The starting design is an antibody Fv set against a transposase Tn5 dimerisation domain-containing protein from Flavobacteriaceae.

Target sequence: MEVVIKLFLMRFAYAEPELEISSKSCFTEEEEEFLEHQIEQLEGKTEKQKNPYKQKDLKRYVWVIARLGGWKGYESKRHPGITTLWIGLKYFKAAMEGWTISRNVSTR

Starting design: VH: EVQLVQSGAEVKKPGSSVKVSCKASGYTDSYPVVHWVRQAPGQSLEWIGYIVTSRGRTDYNQKFKNRATLTVDNPTNTAYMELSSLRSEDTAFYYCVNNGDDPEYWGQGTLVTVSS VL: DIQLTQSPSTLSASVGDRVTITCRASESSGPDDLTLFTWFQQKPGKAPKLLMYAPGFEQSGVPSRFSGSGSGTEFTLTISSLQPDDFATYYCQQLNWDDISFGQGTKVEVK

Folding the sequences together gives this model.
Amino acid sequence: MEVVIKLFLMRFAYAEPELEISSKSCFTEEEEEFLEHQIEQLEGKTEKQKNPYKQKDLKRYVWVIARLGGWKGYESKRHPGITTLWIGLKYFKAAMEGWTISRNVSTR
Amino acid sequence: EVQLVQSGAEVKKPGSSVKVSCKASGYTDSYPVVHWVRQAPGQSLEWIGYIVTSRGRTDYNQKFKNRATLTVDNPTNTAYMELSSLRSEDTAFYYCVNNGDDPEYWGQGTLVTVSS
Amino acid sequence: DIQLTQSPSTLSASVGDRVTITCRASESSGPDDLTLFTWFQQKPGKAPKLLMYAPGFEQSGVPSRFSGSGSGTEFTLTISSLQPDDFATYYCQQLNWDDISFGQGTKVEVK
């Protein structure tokens, strides 16, 4: 999927909160596994600081991408923008490469 | 009704430094990313770098990496761009930008003039 | 470093003309899909205005006469029927893994 389609789909997911878009539209199962790990590291202690979306909902993982790009989550009164998501994807792809290499080495 | 308000015009000598500020006004929400872009009179736009405000992460155009420093003061919602070792070629309007967020906001621009 | 070259640098046109501006990157972007090409419009004394994030992904409120096309290293902005409000300077921008860069601009002026 071209990055531009992914970015607009992620922004659309937040603009239409009543519509549940499948996380498979943007992420592989392996990518979702890494993103679940990132949720644990990004969540704070209060309920408002936790990811409010269920597994398989694209918004759950857009929350991670946006946070990596500097979006403040609960504290922000704005949906994440395209540039914030682009920066988040940049950091995600770099981190995902490191994660994949680590897992493959460990499995051997 | 967010506005990005930049500090005023500056006249500097070659070899000195300049620090331009960029403050959100009109409410308390913060910027996730602030880009800095400059435009010399009559010339194209040039990207300097961006800062991710929540973590202070920066990425710089290689041309400026050794002279530009981007910082933020989150309590005041103010971003800063400092450019050192100024030359006449650095004469330009400098803009802070919340580019690509909805809605997109540009600061009013800060003219930095470097003359001997 | 990736350089963006726009052509033409200046374009004289009349209201109603079809206008095409080309942006060419000096190198292919990296192997991954992080590359965006965007188009901006700038009028004298004003900050640039974003027109589109990519071919086919226009910013809200941009008139339908503006369209983008292209891929790889060559991208175009087309104004199907030039209006008085469209006399301005247009910039392409590339965002990629290593760099954010702008083209040198194309001034569209009244003939």

HC and LC mark the binder's heavy and light chain residues, numbered sequentially along each chain. All structures and effects here come from computer prediction, not measurement.

The LC lies against the target's helical residues Val4, Phe8, Ile82 and Trp86. The HC reaches from the loop around target Gly70 and Arg78 to the helix bearing Ile87, Lys90 and Tyr91. Each candidate is made from, and compared with, the incumbent, the best design so far.

Q: What follows from changing HC aspartate 59 to glutamate and LC phenylalanine 57 to tyrosine?

A: Predicted binding is unchanged, so the incumbent stays. The longer acid in CDR-H2 keeps the salt bridge to target Lys90, and the CDR-L2 ring still covers target Val4 and Phe8. Both changes preserve the original chemistry.

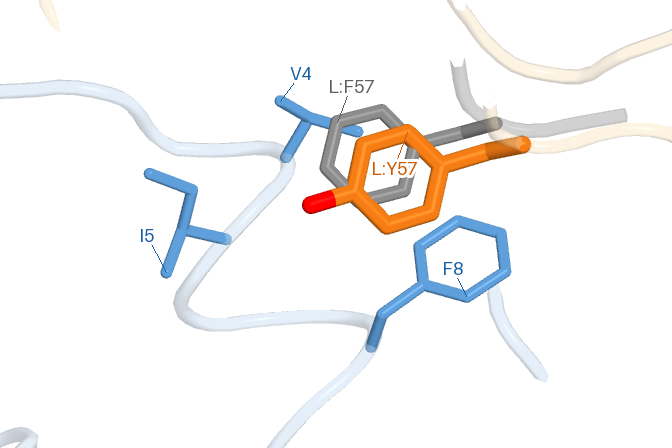
LC phenylalanine 57 to tyrosine near target Val4, Ile5 and Phe8, with the old side chain gray, the new orange and the target blue. Dashes in these pictures mark polar contacts in a single prediction; a bond that most other predictions lack is treated as absent in the text.

Q: What about LC tyrosine 53 to serine, in the framework?

A: The candidate ranks about level and is set aside. Serine loses the ring's contacts with target Phe8 and Ile82, but LC Phe57 picks up Ile82 and Arg11, which may compensate.

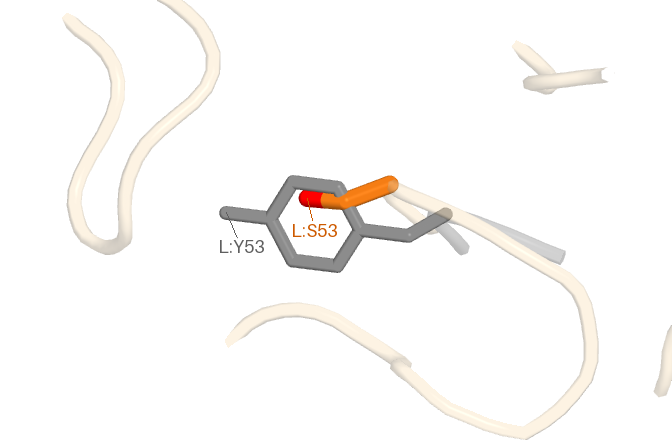
LC tyrosine 53 to serine, with the old binder laid onto the new pose.

Q: How do HC glycine 100 to lysine and LC tryptophan 97 to tyrosine fare together?

A: The pair is predicted to be harmless, but is not kept. In CDR-H3, a backbone hydrogen bond shifts from target Ile82 to Thr83. In CDR-L3, the smaller ring still touches target Lys90 but gives up a backbone bond to it, along with contact with Lys93 and Ala94.

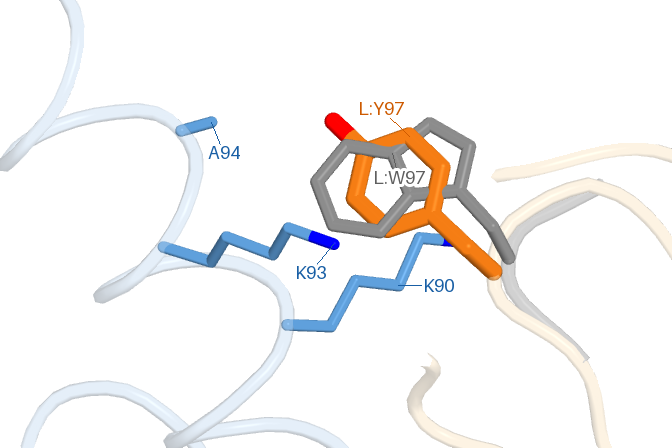
LC tryptophan 97 to tyrosine beside target Lys90, Lys93 and Ala94.

Q: What comes of HC proline 32 to glutamate with HC tyrosine 50 to tryptophan?

A: Predicted binding is improved, and this becomes the incumbent. In CDR-H1, proline touched only target Gly70. Glutamate also reaches Trp71, hydrogen bonds to the Lys72 backbone and forms a salt bridge with Arg78, suiting this basic loop. In CDR-H2, tyrosine touched target Ile87 and bonded to Lys90; the broader tryptophan covers Trp86, Ile87 and Lys90 and bonds to Tyr91. Either change or both could explain the gain.

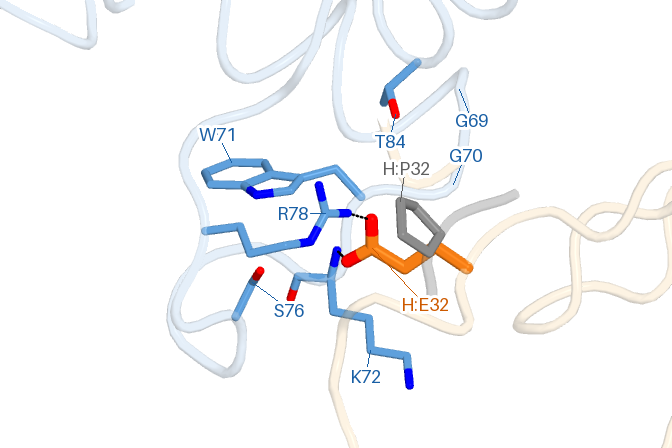
HC proline 32 to glutamate among target Gly70, Trp71, Lys72 and Arg78.

Q: And HC glutamate 32 to leucine with LC leucine 36 to arginine?

A: This ranks far worse and is dropped. No reliable bound arrangement emerges, so the new contacts are unknown. Leucine cannot make glutamate's polar bonds, while arginine brings charge to a CDR-L1 position that rested on target Val4, Leu7 and Trp86. Either could be responsible.

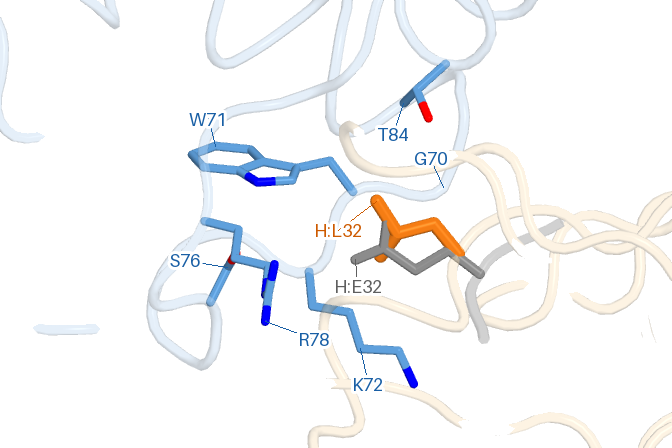
HC glutamate 32 to leucine, with target Trp71, Lys72 and Arg78.

Q: What does HC serine 30 to valine do?

A: It leaves predicted binding unchanged and is not adopted. Both side chains only graze target Arg78, so this CDR-H1 position probably contributes little here.

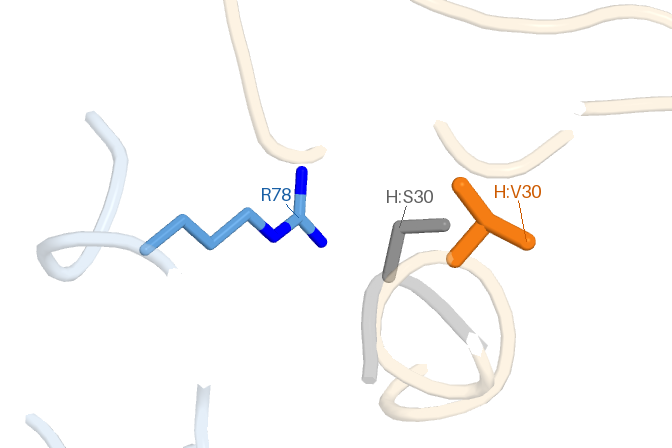
HC serine 30 to valine near target Arg78.

Q: How does LC leucine 36 to aspartate fare?

A: Predicted binding is sharply reduced, and the incumbent stands. Leucine sat against target Val4, Leu7 and Trp86, whereas aspartate just brushes Val4. Nearby LC Leu34 also loses its backbone bond to Trp86. This hydrophobic patch seems to reject charge, which fits the arginine candidate too.

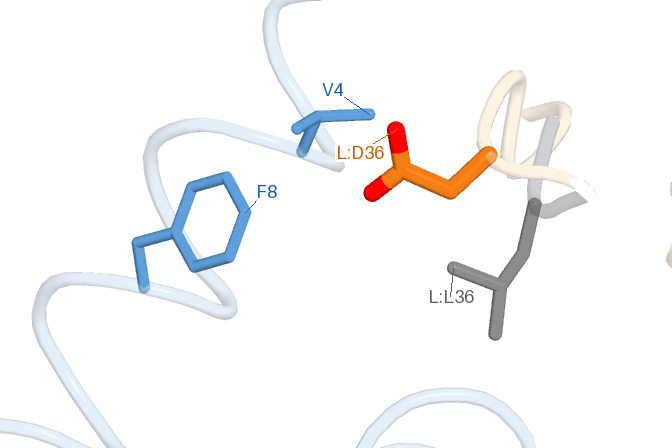
LC leucine 36 to aspartate near target Val4 and Phe8, with the old binder laid onto the new pose.

Q: What happens with LC tyrosine 53 to aspartate?

A: The change is predicted to be very harmful and is discarded. Aspartate trades contact with target Phe8 for a salt bridge to Arg11 and a bond to the Ile82 backbone. However, the pose shifts, and HC Asp29 and Glu32 lose contacts with the target loop. Since serine was tolerated, the likely trouble is the added charge rather than the missing ring.

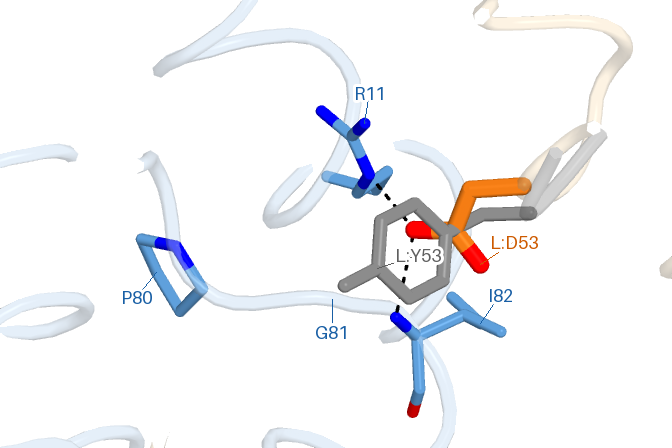
LC tyrosine 53 to aspartate near target Arg11 and Ile82, with the old binder laid onto the new pose.

Q: What is the effect of HC glycine 100 to aspartate?

A: The ranking hardly moves, so glycine stays. Where glycine skimmed target Arg78, aspartate forms a salt bridge with it and hydrogen bonds to Gly81, Ile82, Thr83 and Thr84. The cost of taking an acid out of water may offset these bonds.

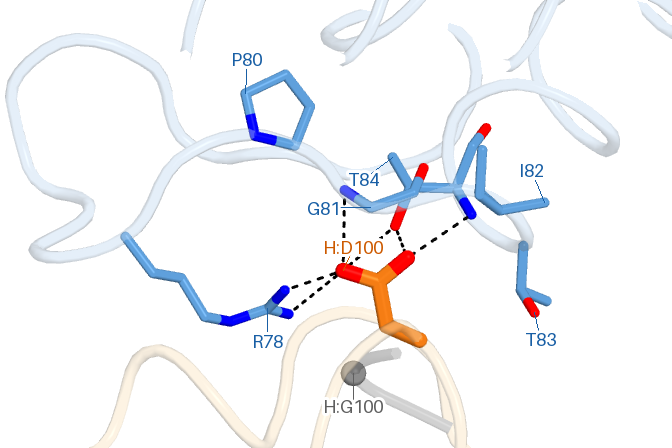
HC glycine 100 to aspartate beside target Arg78, Gly81 and Thr84.

Q: What about LC proline 55 to glutamate, in CDR-L2?

A: This candidate ranks better and takes over as incumbent. Proline had no lasting target contact, and glutamate lies near the like-charged target Glu2, so the contacts do not explain the gain.

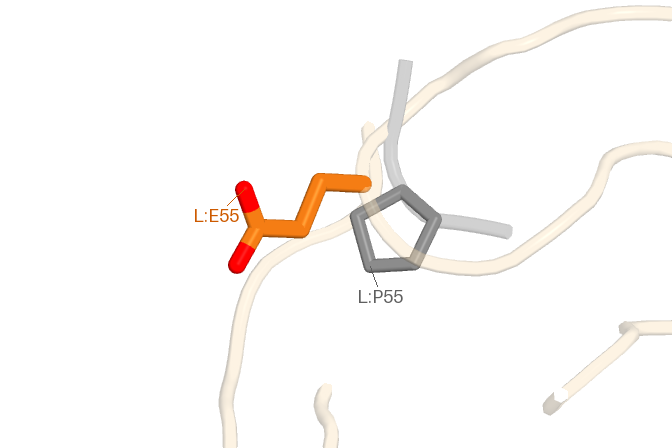
LC proline 55 to glutamate, with no target residue close enough to draw.

Q: How do HC histidine 35 to serine and HC tryptophan 50 to phenylalanine perform?

A: Predicted binding is reduced, and neither is kept. Serine loses histidine's faint contact with target Thr83 and Ile87. Phenylalanine retains Ile87 but misses Trp86 and Lys90, and has no ring nitrogen to bond with Tyr91. The smaller ring is a plausible cause, though it is not tested alone.

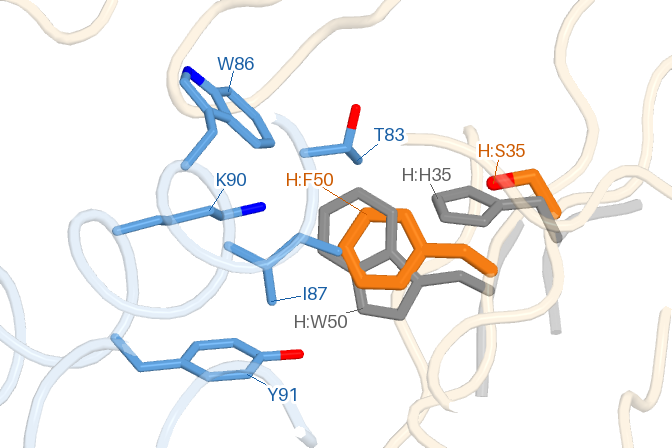
HC tryptophan 50 to phenylalanine and histidine 35 to serine, facing target Thr83, Trp86, Ile87 and Tyr91.

Q: What follows from HC valine 52 to asparagine?

A: It ranks much worse and is rejected. This CDR-H2 valine lightly touched target Gly70 and Tyr91, and asparagine lightly touches Leu68, Gly69 and Gly70. HC Trp50 loses its bond to Tyr91 and HC Glu32 its packing against Lys72, suggesting that valine helps position its neighbours.

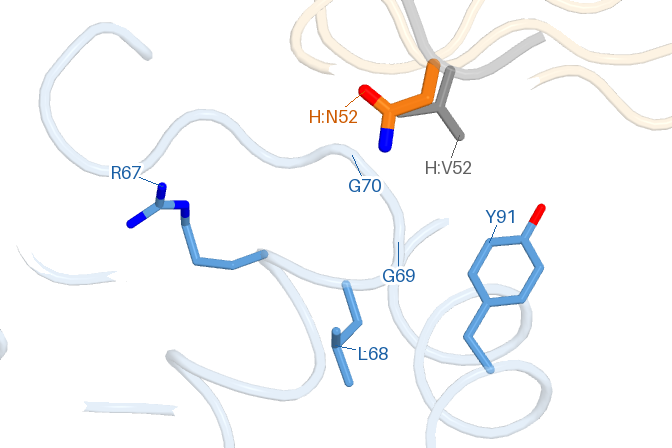
HC valine 52 to asparagine near target Leu68, Gly70 and Tyr91.

Q: And HC glutamate 32 to glutamine?

A: Predicted binding is greatly reduced, so glutamate remains. Glutamine still touches target Gly70 and Trp71, but loses the Arg78 salt bridge and the hydrogen bonds to Ser76 and the Lys72 backbone. The side chains are similar in shape, so the negative charge appears to be what matters.

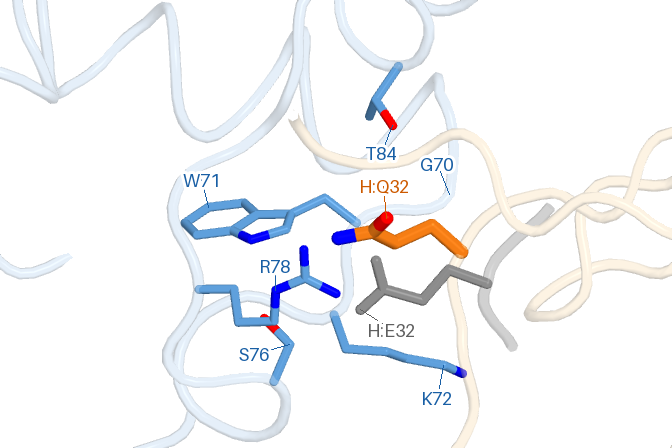
HC glutamate 32 to glutamine beside target Lys72, Ser76 and Arg78.

Q: What results from HC aspartate 101 to serine with LC aspartate 33 to tryptophan?

A: The pair is predicted to be strongly harmful, and the incumbent holds. The CDR-H3 aspartate made a salt bridge with target Arg78 and hydrogen bonds to Gly81, Thr83 and Thr84; serine merely rests against Arg78. In CDR-L1, tryptophan turns a faint touch on target Val3 into contact with Val3 and Lys93. The lost polar network is the likelier cause, though the changes are not separated.

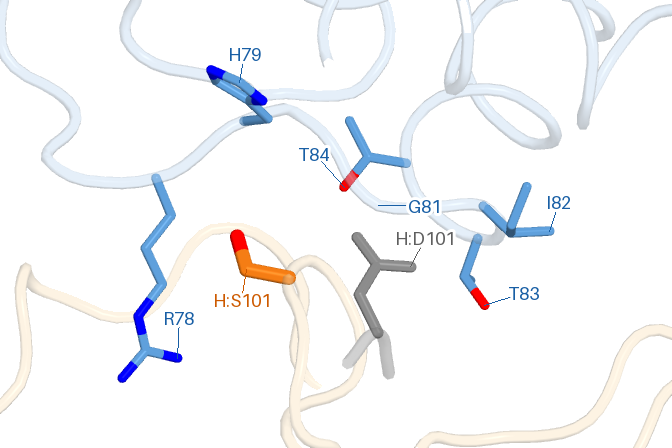
HC aspartate 101 to serine near target Arg78, Gly81, Thr83 and Thr84.

Q: How do HC tyrosine 31 to leucine and HC glycine 100 to leucine fare?

A: Together they are predicted to be helpful, giving a new incumbent. In CDR-H1, tyrosine only grazed target Lys72, while leucine's backbone hydrogen bonds to it. HC Leu100 keeps glycine's backbone bond to target Thr83, and HC Asn99 gains a bond to Arg78. Neither leucine adds side-chain packing, so the benefit may come from loop shape, and neither can be credited alone.

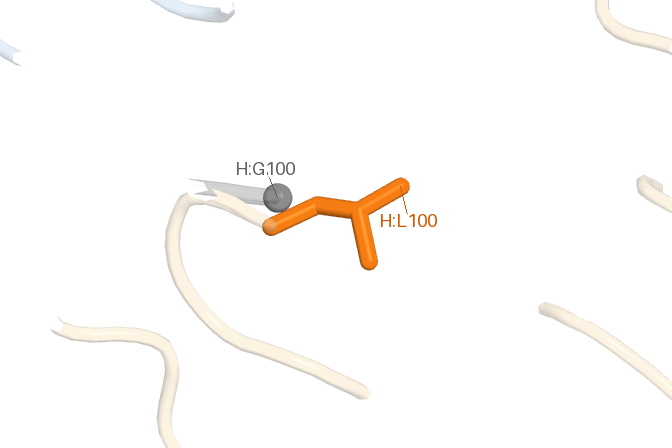
HC glycine 100 to leucine, with no target residue close enough to draw.

Q: What about HC tryptophan 50 to glycine with LC aspartate 32 to methionine?

A: The candidate ranks far worse and is dropped. Glycine forfeits contact with target Trp86 and Ile87 and the bond to Tyr91. Neither residue at LC position 32, in CDR-L1, holds a target contact, which points toward the missing tryptophan, as the phenylalanine candidate also suggests.

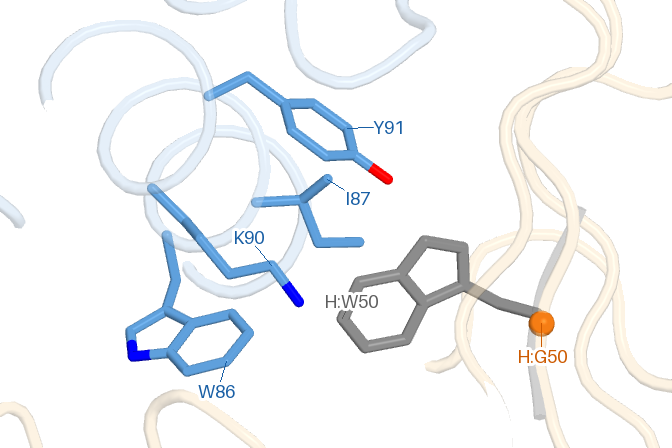
HC tryptophan 50 to glycine opposite target Trp86, Ile87 and Tyr91.

Q: What comes of HC arginine 57 to leucine with LC leucine 34 to phenylalanine?

A: Predicted binding is essentially unchanged, and the incumbent stays. The CDR-H2 leucine rests on target Tyr91 as arginine did. In CDR-L1, phenylalanine keeps target Val3 but exchanges Leu89, Lys90 and Lys93 for Val4, Leu7 and Trp86, apparently an even trade.

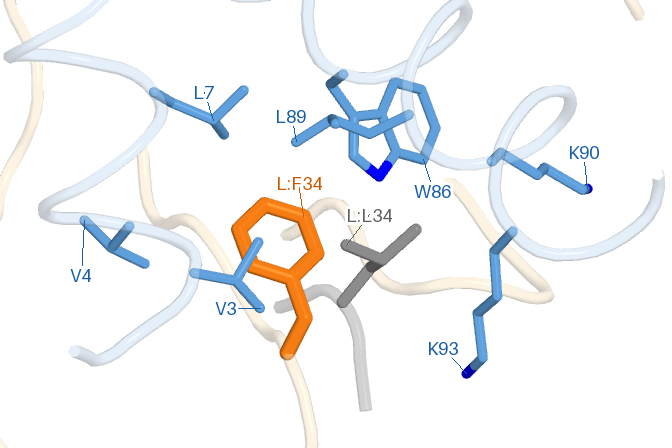
LC leucine 34 to phenylalanine among target Val3, Leu7, Trp86 and Lys90.

The best design carries HC Leu31, Glu32, Trp50 and Leu100, plus LC Glu55. It ranks far better than the start, and its interface is predicted with confidence.

Final design: VH: EVQLVQSGAEVKKPGSSVKVSCKASGYTDSLEVVHWVRQAPGQSLEWIGWIVTSRGRTDYNQKFKNRATLTVDNPTNTAYMELSSLRSEDTAFYYCVNNLDDPEYWGQGTLVTVSS VL: DIQLTQSPSTLSASVGDRVTITCRASESSGPDDLTLFTWFQQKPGKAPKLLMYAEGFEQSGVPSRFSGSGSGTEFTLTISSLQPDDFATYYCQQLNWDDISFGQGTKVEVK

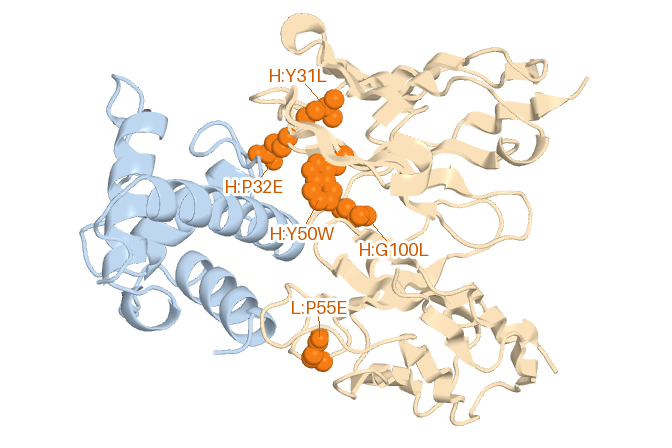
The final complex, with the target pale blue, the binder pale orange and side chains that differ from the start as orange spheres.

For this target, the predictions favor acids at HC 32 and, less certainly, HC 101, pairing with target Arg78 and bonding to nearby backbone. They favor tryptophan at HC 50 across target Trp86, Ile87 and Tyr91, with nonpolar valine beside it at HC 52. LC 36 suits a hydrophobic side chain against target Trp86. Leucines at HC 31 and 100 are favored as a pair, as is glutamate at LC 55 on its own, for unclear reasons. HC 30, 57 and 59 and LC 34, 57 and 97 appear to tolerate the changes tried.

The predictions argue against charge at LC 36, an acid at LC 53, neutralizing HC Glu32 and shrinking HC Trp50. A new salt bridge is not enough by itself, particularly if the pose shifts with it.